# Side-chain swaps in a minibinder for an ArsR family regulator

The target is an ArsR family transcriptional regulator from Bacillales.

Target sequence: MALTTEQIAAISKALSDPIRLRILDLIQAGYDQLSSSPPVTCCTGGVCVCDIQDALGMAQSKVSYHLRELKNAGLVNETKVGKWNFYMINYFTLKMFQEELQHRYNGGAENDATKLGDSESNRAGSA

Starting binder sequence: SAELVDEIGTIVFQDEPDKERVIQLMEENGMSAEQVIEDFARNFSDDPDHAAAFRELLLELLNQ

Predicted complex (target, then binder):
């Protein structure tokens, strides 16, 4: 349920790099948005490192490093099929992170929906 | 040698890196750990966290 400050910091660090956000976007989009097919016939539900590499124009070790950072933060899950590694977003971790931020830093958010319109009703003779 | 250090990096960043494969690649190409690290940092200088992580994890792997 609750994340420690250290866990929040680790997830935040993993999310702070634009490269890792682009990788997450590609994995979220999946093969439906890629112009290529999976490198094997297995249906893992994830996206292969090679397809991320091709989409971003990055060396494989660079993509692998960033995927490791995401995986170590619990933001993606890896599935191996033969020599291929496929990655899926771990939505549970994202949900926990979102809920923890909301829990810690809500600013009284539960009151926002109850505010209606301007409170400046004209009273006779004001102004 | 960009391809070689890229291949070694790909292995090193796996959860359970194949140490024997890394050593084989280094031996086949006559490269010490120091040479591999230097070449990697040169070829991936645009992402210094990537190169620093490679150095740390390669040295850790070879000292197991």
């Amino acid at each position: 349920m609750a994340l420690t400050t250290e866990q929040i910091a680790a997830i935040s660090k993993a999310l702070s790099d634009p490269i890792r956000l682009r990788i997450l976007d590609l994995i979220q989009a999946g093969y439906d948005q890629l112009s290529s097919s999976p490198p094997v016939t297995c249906c893992t539900g994830g996206v292969c490192v090679c397809d991320i590499q091709d989409a971003l124009g990055m060396a494989q070790s660079k993509v692998s490093y960033h995927l490791r950072e995401l995986k170590n933060a619990g933001l993606v899950n890896e599935t191996k099929v033969g020599k291929w590694n496929f990655y899926m977003i771990n939505y549970f971790t994202l949900k926990m992170f979102q809920e923890e931020l909301q829990h810690r830093y809500n600013g009284g958010a539960e009151n926002d929906a109850t505010k209606l319109g301007d409170s400046e009703s004209n009273r006779a003779g004001s102004a | 040698s960009a391809e070689l250090v890229d291949e070694i990096g790909t292995i090193v960043f796996q959860d359970e890196p194949d140490k024997e494969r890394v050593i084989q690649l280094m031996e086949e190409n006559g490269m010490s750990a120091e040479q591999v690290i230097e070449d990697f940092a040169r070829n991936f200088s645009d992402d210094p966290d990537h190169a620093a992580a490679f150095r740390e994890l390669l040295l850790e792997l070879l000292n197991q």

All structures and binding effects here are predictions from modelled interfaces, not measurements.

## Around target A59 and S61

Round 1 makes G9L/F44M in the binder. G9, in helix 1, only grazes target S61, while the loop residue F44 rests against target A59. Predicted affinity falls sharply, and the model cannot place the variant with confidence. Leucine may crowd the space glycine leaves, or methionine may be a poor substitute for the flat ring; the pair does not tell us which.

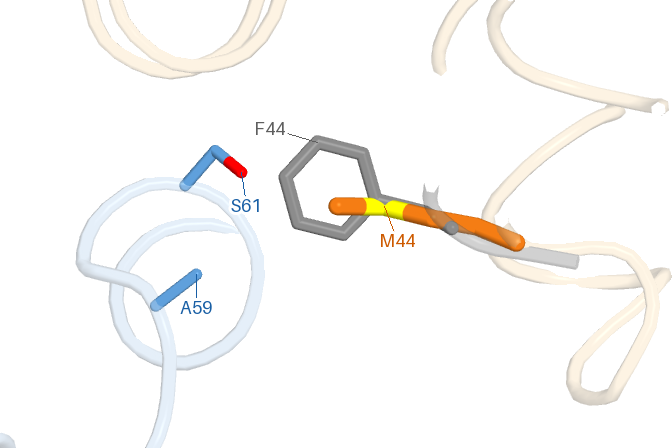
F44M beside target A59 and S61, with the old side chain in gray, the new one in orange and target residues in blue. The close-ups each come from a single predicted structure, whose polar contacts are dashed; some don't hold up in repeat predictions, and the text doesn't count them.

Round 2 returns to the starting design with H50D. Binder H50, in helix 4, hydrogen-bonds to the backbone of target S61 and packs against S61, K62 and Y65. The swap is expected to reduce affinity greatly. No reliable pose emerges, perhaps because a short, charged side chain cannot cover the same surface and is costly to bury.

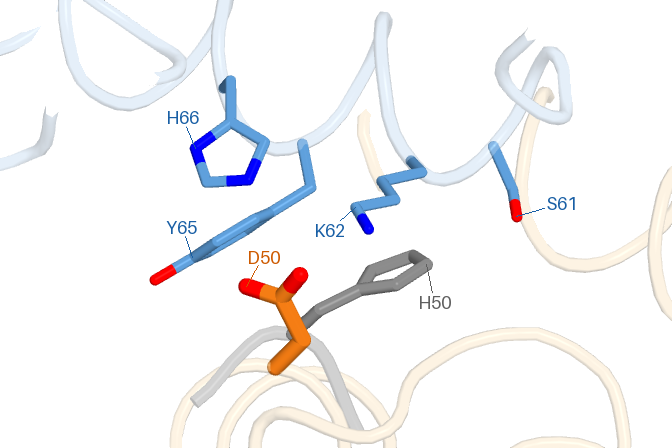
H50D laid onto the earlier pose, with target S61, K62, Y65 and H66.

## The loop after binder helix 1

Round 3 tries Q14D, at a loop position where glutamine just brushes target R68. The modelled interface improves, and this variant becomes the running best. D14 forms a salt bridge with target K80, which plausibly outweighs its closeness to the negative charge of target E78.

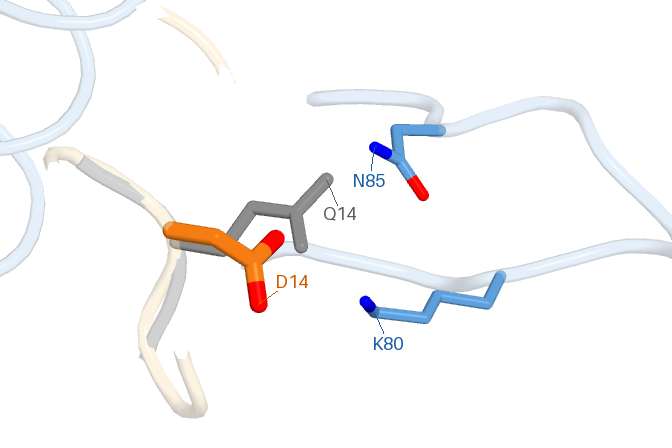
Q14D with target K80 and N85.

## The target helix around S61 and Y65

Round 4 applies D47E/H50M to the running best. The binder's loop residue D47 lies against target K62 and hydrogen-bonds to H66; H50 bonds to the S61 backbone and contacts K62 and Y65. By the model, this variant is much less likely to bind. It docks differently, with E47 forming a salt bridge to target R68 and M50 lying on S64 and Y65. The new ion pair apparently does not make up for the original arrangement.

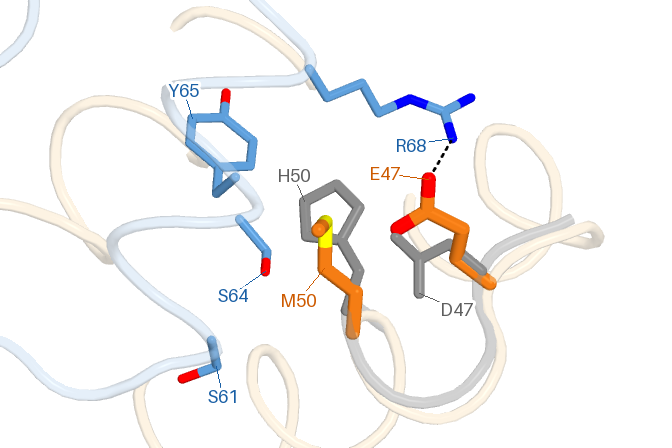
D47E/H50M with target S61, S64, Y65 and R68, the old binder laid onto the new pose.

Round 5 combines H50M with L58F. H50 has the contacts just described, whereas L58, also in binder helix 4, has no lasting contact with the target. The modelled interface deteriorates badly. The pose changes, again putting M50 on target S64 and Y65, and F58 stays out of contact. The larger ring might disturb the binder's own packing, but the two swaps cannot be separated.

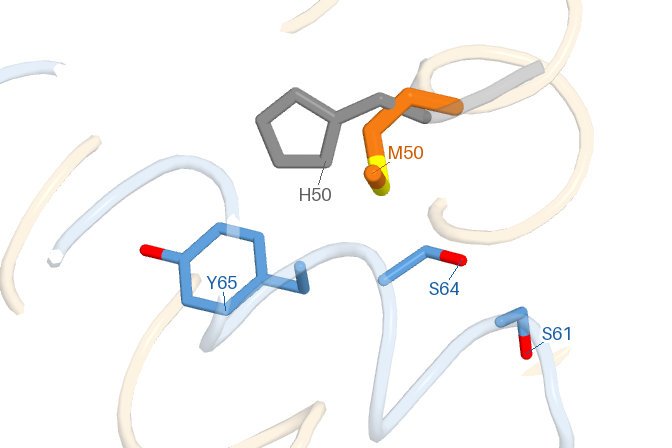
H50M with target S61, S64 and Y65, the old binder laid onto the new pose.

Round 6 tests D6R in binder helix 1. D6 hydrogen-bonds to the backbone of target Q60 and S61 and to the S61 side chain. The variant is expected to be a far weaker binder, and its placement is uncertain. Aspartate is well suited to accepting bonds from exposed backbone NH groups near the start of a helix, a role that long, positive arginine probably cannot fill.

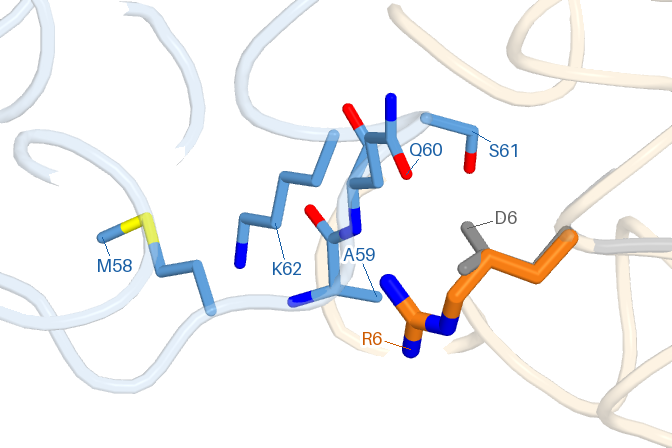
D6R laid onto the earlier pose, with target M58, A59, Q60, S61 and K62.

Round 7 makes N43E/H50M. N43, in binder helix 3, has no regular partner on the target; H50 still has its S61 backbone bond and its packing against K62 and Y65. Predicted affinity rises, and both swaps join Q14D in the running best. M50 gives up the hydrogen bond but packs against target S61, K62 and Y65, while E43 makes no lasting contact. Flexible, nonpolar methionine may suit the lysine's carbon chain and the tyrosine ring. Yet H50M also appeared in two unfavorable pairs, so its partner seems to matter, and neither swap can take sole credit.

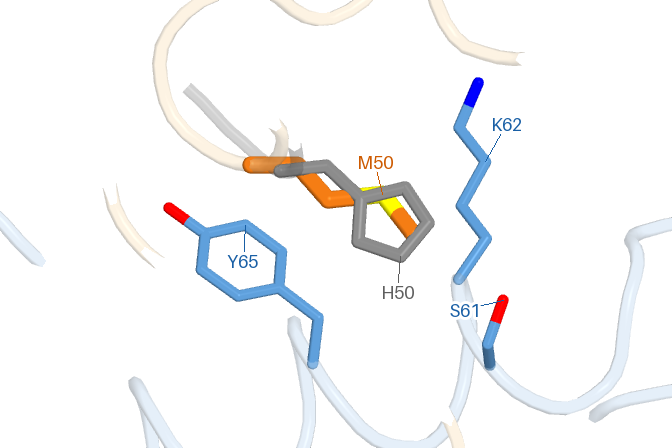
H50M with target S61, K62 and Y65.

Round 8 changes two residues in binder helix 1, D6N/F13L. D6 now bonds to the backbone and side chain of target S61, and F13 spreads across S61, S64, Y65 and R68. The pair is expected to reduce affinity substantially. N6 keeps the hydrogen bonds, but L13 reaches only S61 and Y65. The smaller packing surface could be responsible, as could the loss of charge at position 6.

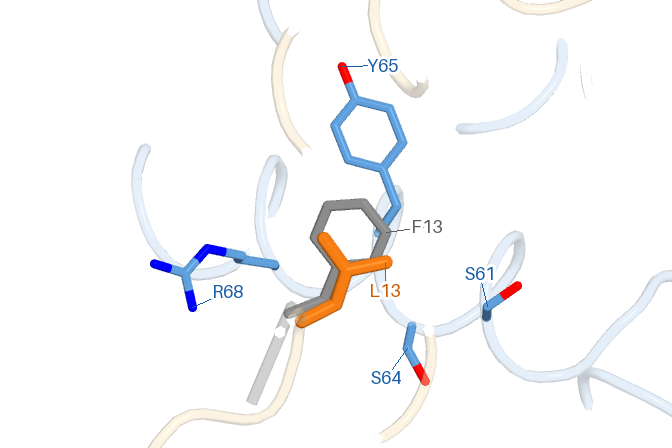
F13L with target S61, S64, Y65 and R68.

Round 9 tries D6T alone, again replacing the aspartate that bonds to target S61. Predicted affinity drops steeply. The binder adopts another pose, in which T6 makes a backbone hydrogen bond with target Y65. A short, branched alcohol apparently cannot reproduce the carboxylate's hold on S61.

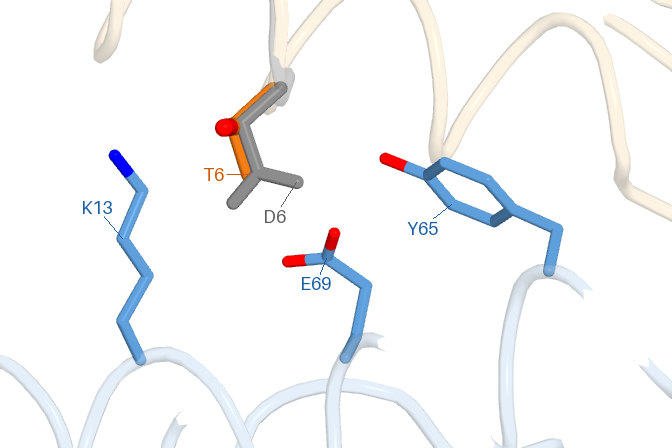
D6T with target K13, Y65 and E69, the old binder laid onto the new pose.

## The start of binder helix 1

Round 10 makes E3A, at a residue with no persistent target contact. Predicted affinity is essentially unchanged, and the running best keeps E3. Alanine makes no lasting contact either, which suggests that this charge contributes little to the interface.

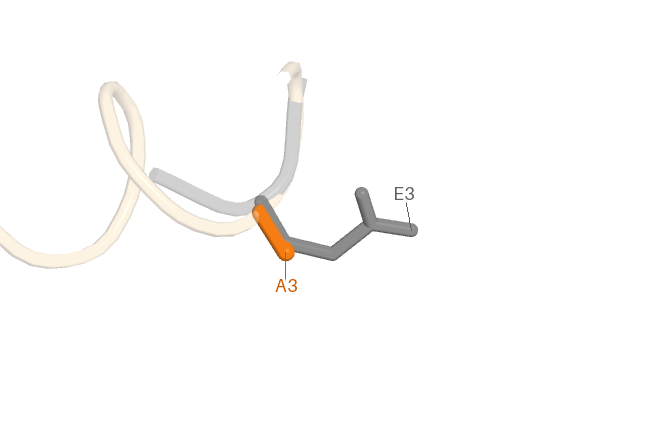
E3A, with no target residue near enough to draw.

## Binder helices 1 and 4 and the loop at D47

Round 11 introduces M50L/A53L in binder helix 4. M50 sits against target S61, K62 and Y65, and A53 also touches Y65. The variant is far less likely to bind, by the model, which finds no dependable pose. Two branched side chains may be too bulky next to the tyrosine, although either swap could be the cause.

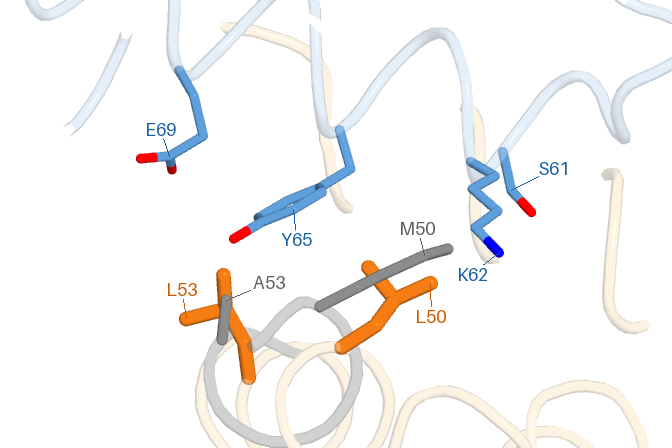
M50L/A53L with target S61, K62, Y65 and E69.

Round 12 pairs D6S with L57W. D6 holds target S61, while L57, in binder helix 4, leans on target R68. The modelled interface deteriorates severely. In a different docking arrangement, S6 makes a backbone hydrogen bond with target Y65, and W57 packs against A59 and K62 and bonds to S61. Losing the aspartate may release the original pose, with the large tryptophan finding another surface.

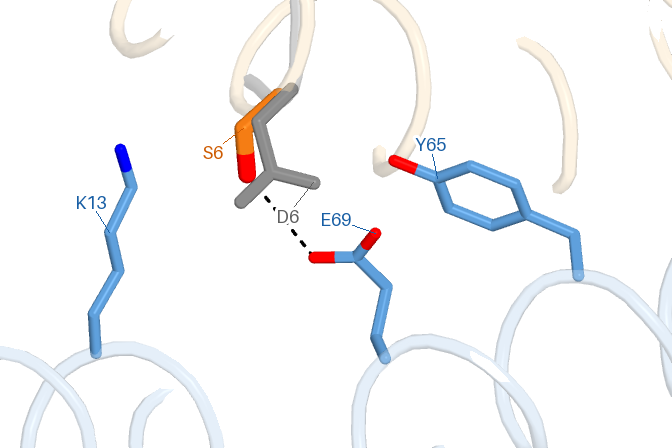
D6S with target K13, Y65 and E69, the old binder laid onto the new pose.

Round 13 makes D6Y/D47Y. D6 bonds to target S61; D47 contacts K62, bonds to H66 and lies near the like charge of target D17. A much weaker binder is expected, and the model settles on no trustworthy pose. Any relief from repulsion with D17 is presumably outweighed by putting bulky rings in place of two compact hydrogen-bond acceptors.

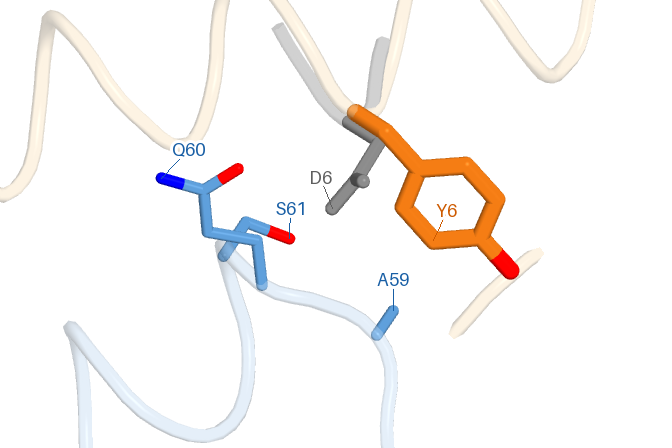
D6Y laid onto the earlier pose, with target A59, Q60 and S61.

## Binder helix 3

Round 14 tests E34Q, where the glutamate has no consistent contact with the target. The modelled interface is about as good as before, and the swap is not carried forward. Q34 is likewise out of contact, so removing this charge seems to matter little.

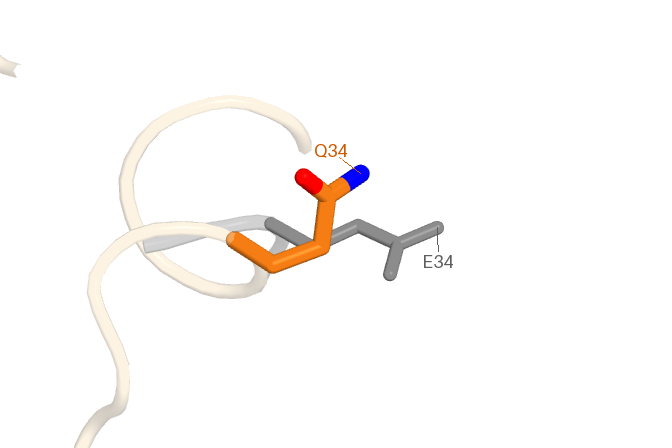
E34Q, with no target residue near enough to draw.

## Target R68 and the helix that carries it

Round 15 makes D46Q/L57D. The binder's loop residue D46 forms a salt bridge with target K62, and L57 packs against target R68. Predicted affinity falls. Q46 has no lasting contact, while D57 forms a salt bridge with R68. Binder D47 takes over the bridge to K62 but loses its bond to H66, and M50 loses contact with S61. The new charge pairs seem not to repay the lost packing and hydrogen bonding.

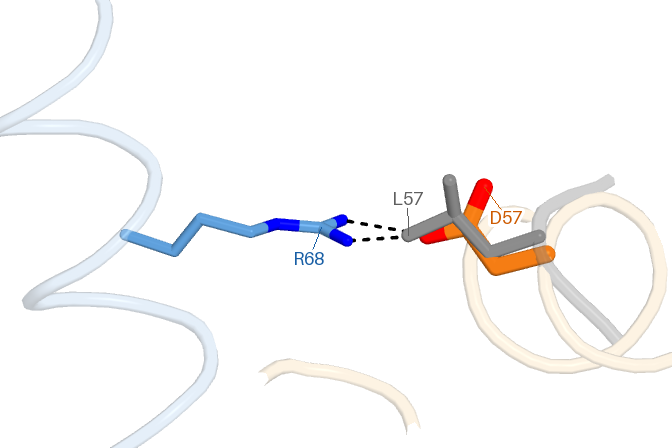
L57D with target R68.

Round 16 shrinks two side chains in binder helix 4 with A53G/L57S. A53 rests on target Y65 and L57 on R68. The pair is expected to reduce affinity markedly. The binder docks another way, with G53 only skimming target S61 and S57 lacking a stable contact. Less nonpolar surface is a likely cause, and glycine may also loosen the helix.

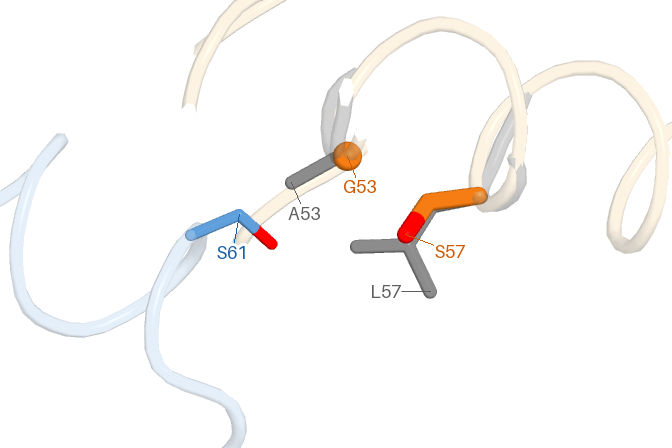
A53G/L57S with target S61, the old binder laid onto the new pose.

Round 17 tries L57G alone, removing the side chain that lies against target R68. The modelled interface deteriorates greatly. The pose shifts, and G57 makes no lasting contact. This single swap suggests that the leucine matters, through packing on the arginine, support for its own helix, or both.

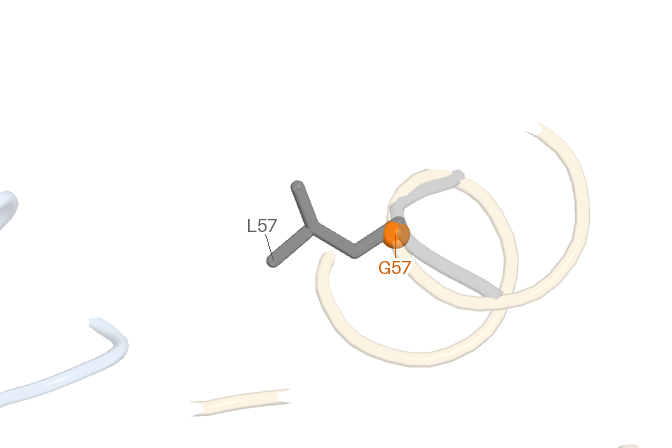
L57G, the old binder laid onto the new pose, with no target residue near enough to draw.

Round 18 makes F13I/D47G. Binder F13 covers target S61, S64, Y65 and R68; D47 touches K62 and bonds to H66, close to target D17. The variant is expected to be a weaker binder. I13 reaches the same target residues as the ring did, but G47 loses its contacts. Binder D46 picks up a bond to H66, and M50 comes away from S61. The loop change is a plausible cause, though isoleucine may also pack less well.

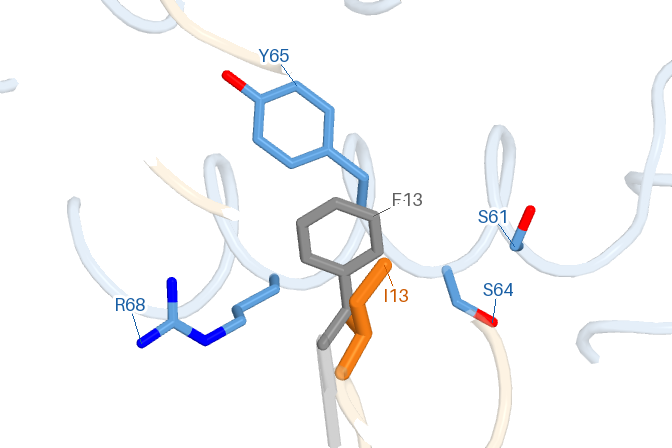
F13I with target S61, S64, Y65 and R68.

Round 19 combines D6Y and L57E, replacing the binder's hydrogen-bond partner for target S61 and its packing partner for R68. Predicted affinity falls a long way. The binder takes a different pose, with Y6 making a backbone hydrogen bond with target Y65 and packing against E69, while E57 only grazes S61 and K62. The acid forms no bridge to R68, and the loss of both original contacts probably lets the binder move.

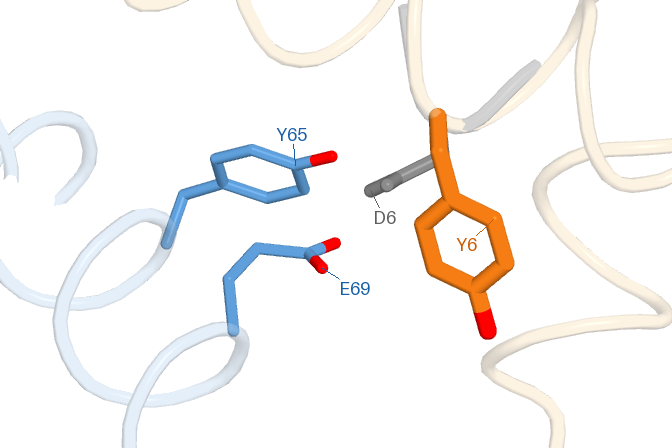
D6Y with target Y65 and E69, the old binder laid onto the new pose.

## What this target wants

The best design overall is that of round 7, carrying Q14D/N43E/H50M. It is expected to be a much stronger binder than the start, and its interface is modelled with confidence.

Final binder sequence: SAELVDEIGTIVFDDEPDKERVIQLMEENGMSAEQVIEDFAREFSDDPDMAAAFRELLLELLNQ

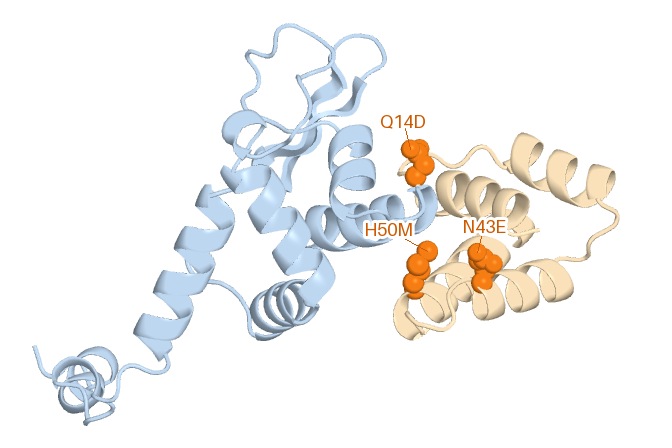
The final complex, with the target in pale blue, the binder in pale orange and the side chains that differ from the start as orange spheres.

The predictions favor aspartate at binder position 6, bonded to target S61; every variant that replaces it fares much worse, whether the swap comes alone or in a pair. Beside it, binder T10 packs against target Q60 and bonds to the S61 backbone, and F44 covers target A59.

Along the target helix, the predictions favor nonpolar side chains of the right shape: broad F13 across S61, S64, Y65 and R68, flexible M50 on S61, K62 and Y65, small A53 against Y65, and L57 on R68. The support for M50 comes only in combination with E43.

Acidic loop residues suit the edges. Binder D46 pairs with target K62, D47 bonds to H66, and D15 pairs with K71. Aspartate is also favored at position 14, although its bridge to target K80 is not among the final model's contacts.

The predictions argue against losing D6, putting aspartate at position 50 or stripping the side chain from 57. Paired swaps also counsel caution about bulk at 9 and 53, charge at 57 and replacement of F13 or D47, while the swaps tried at 3 and 34 make little difference.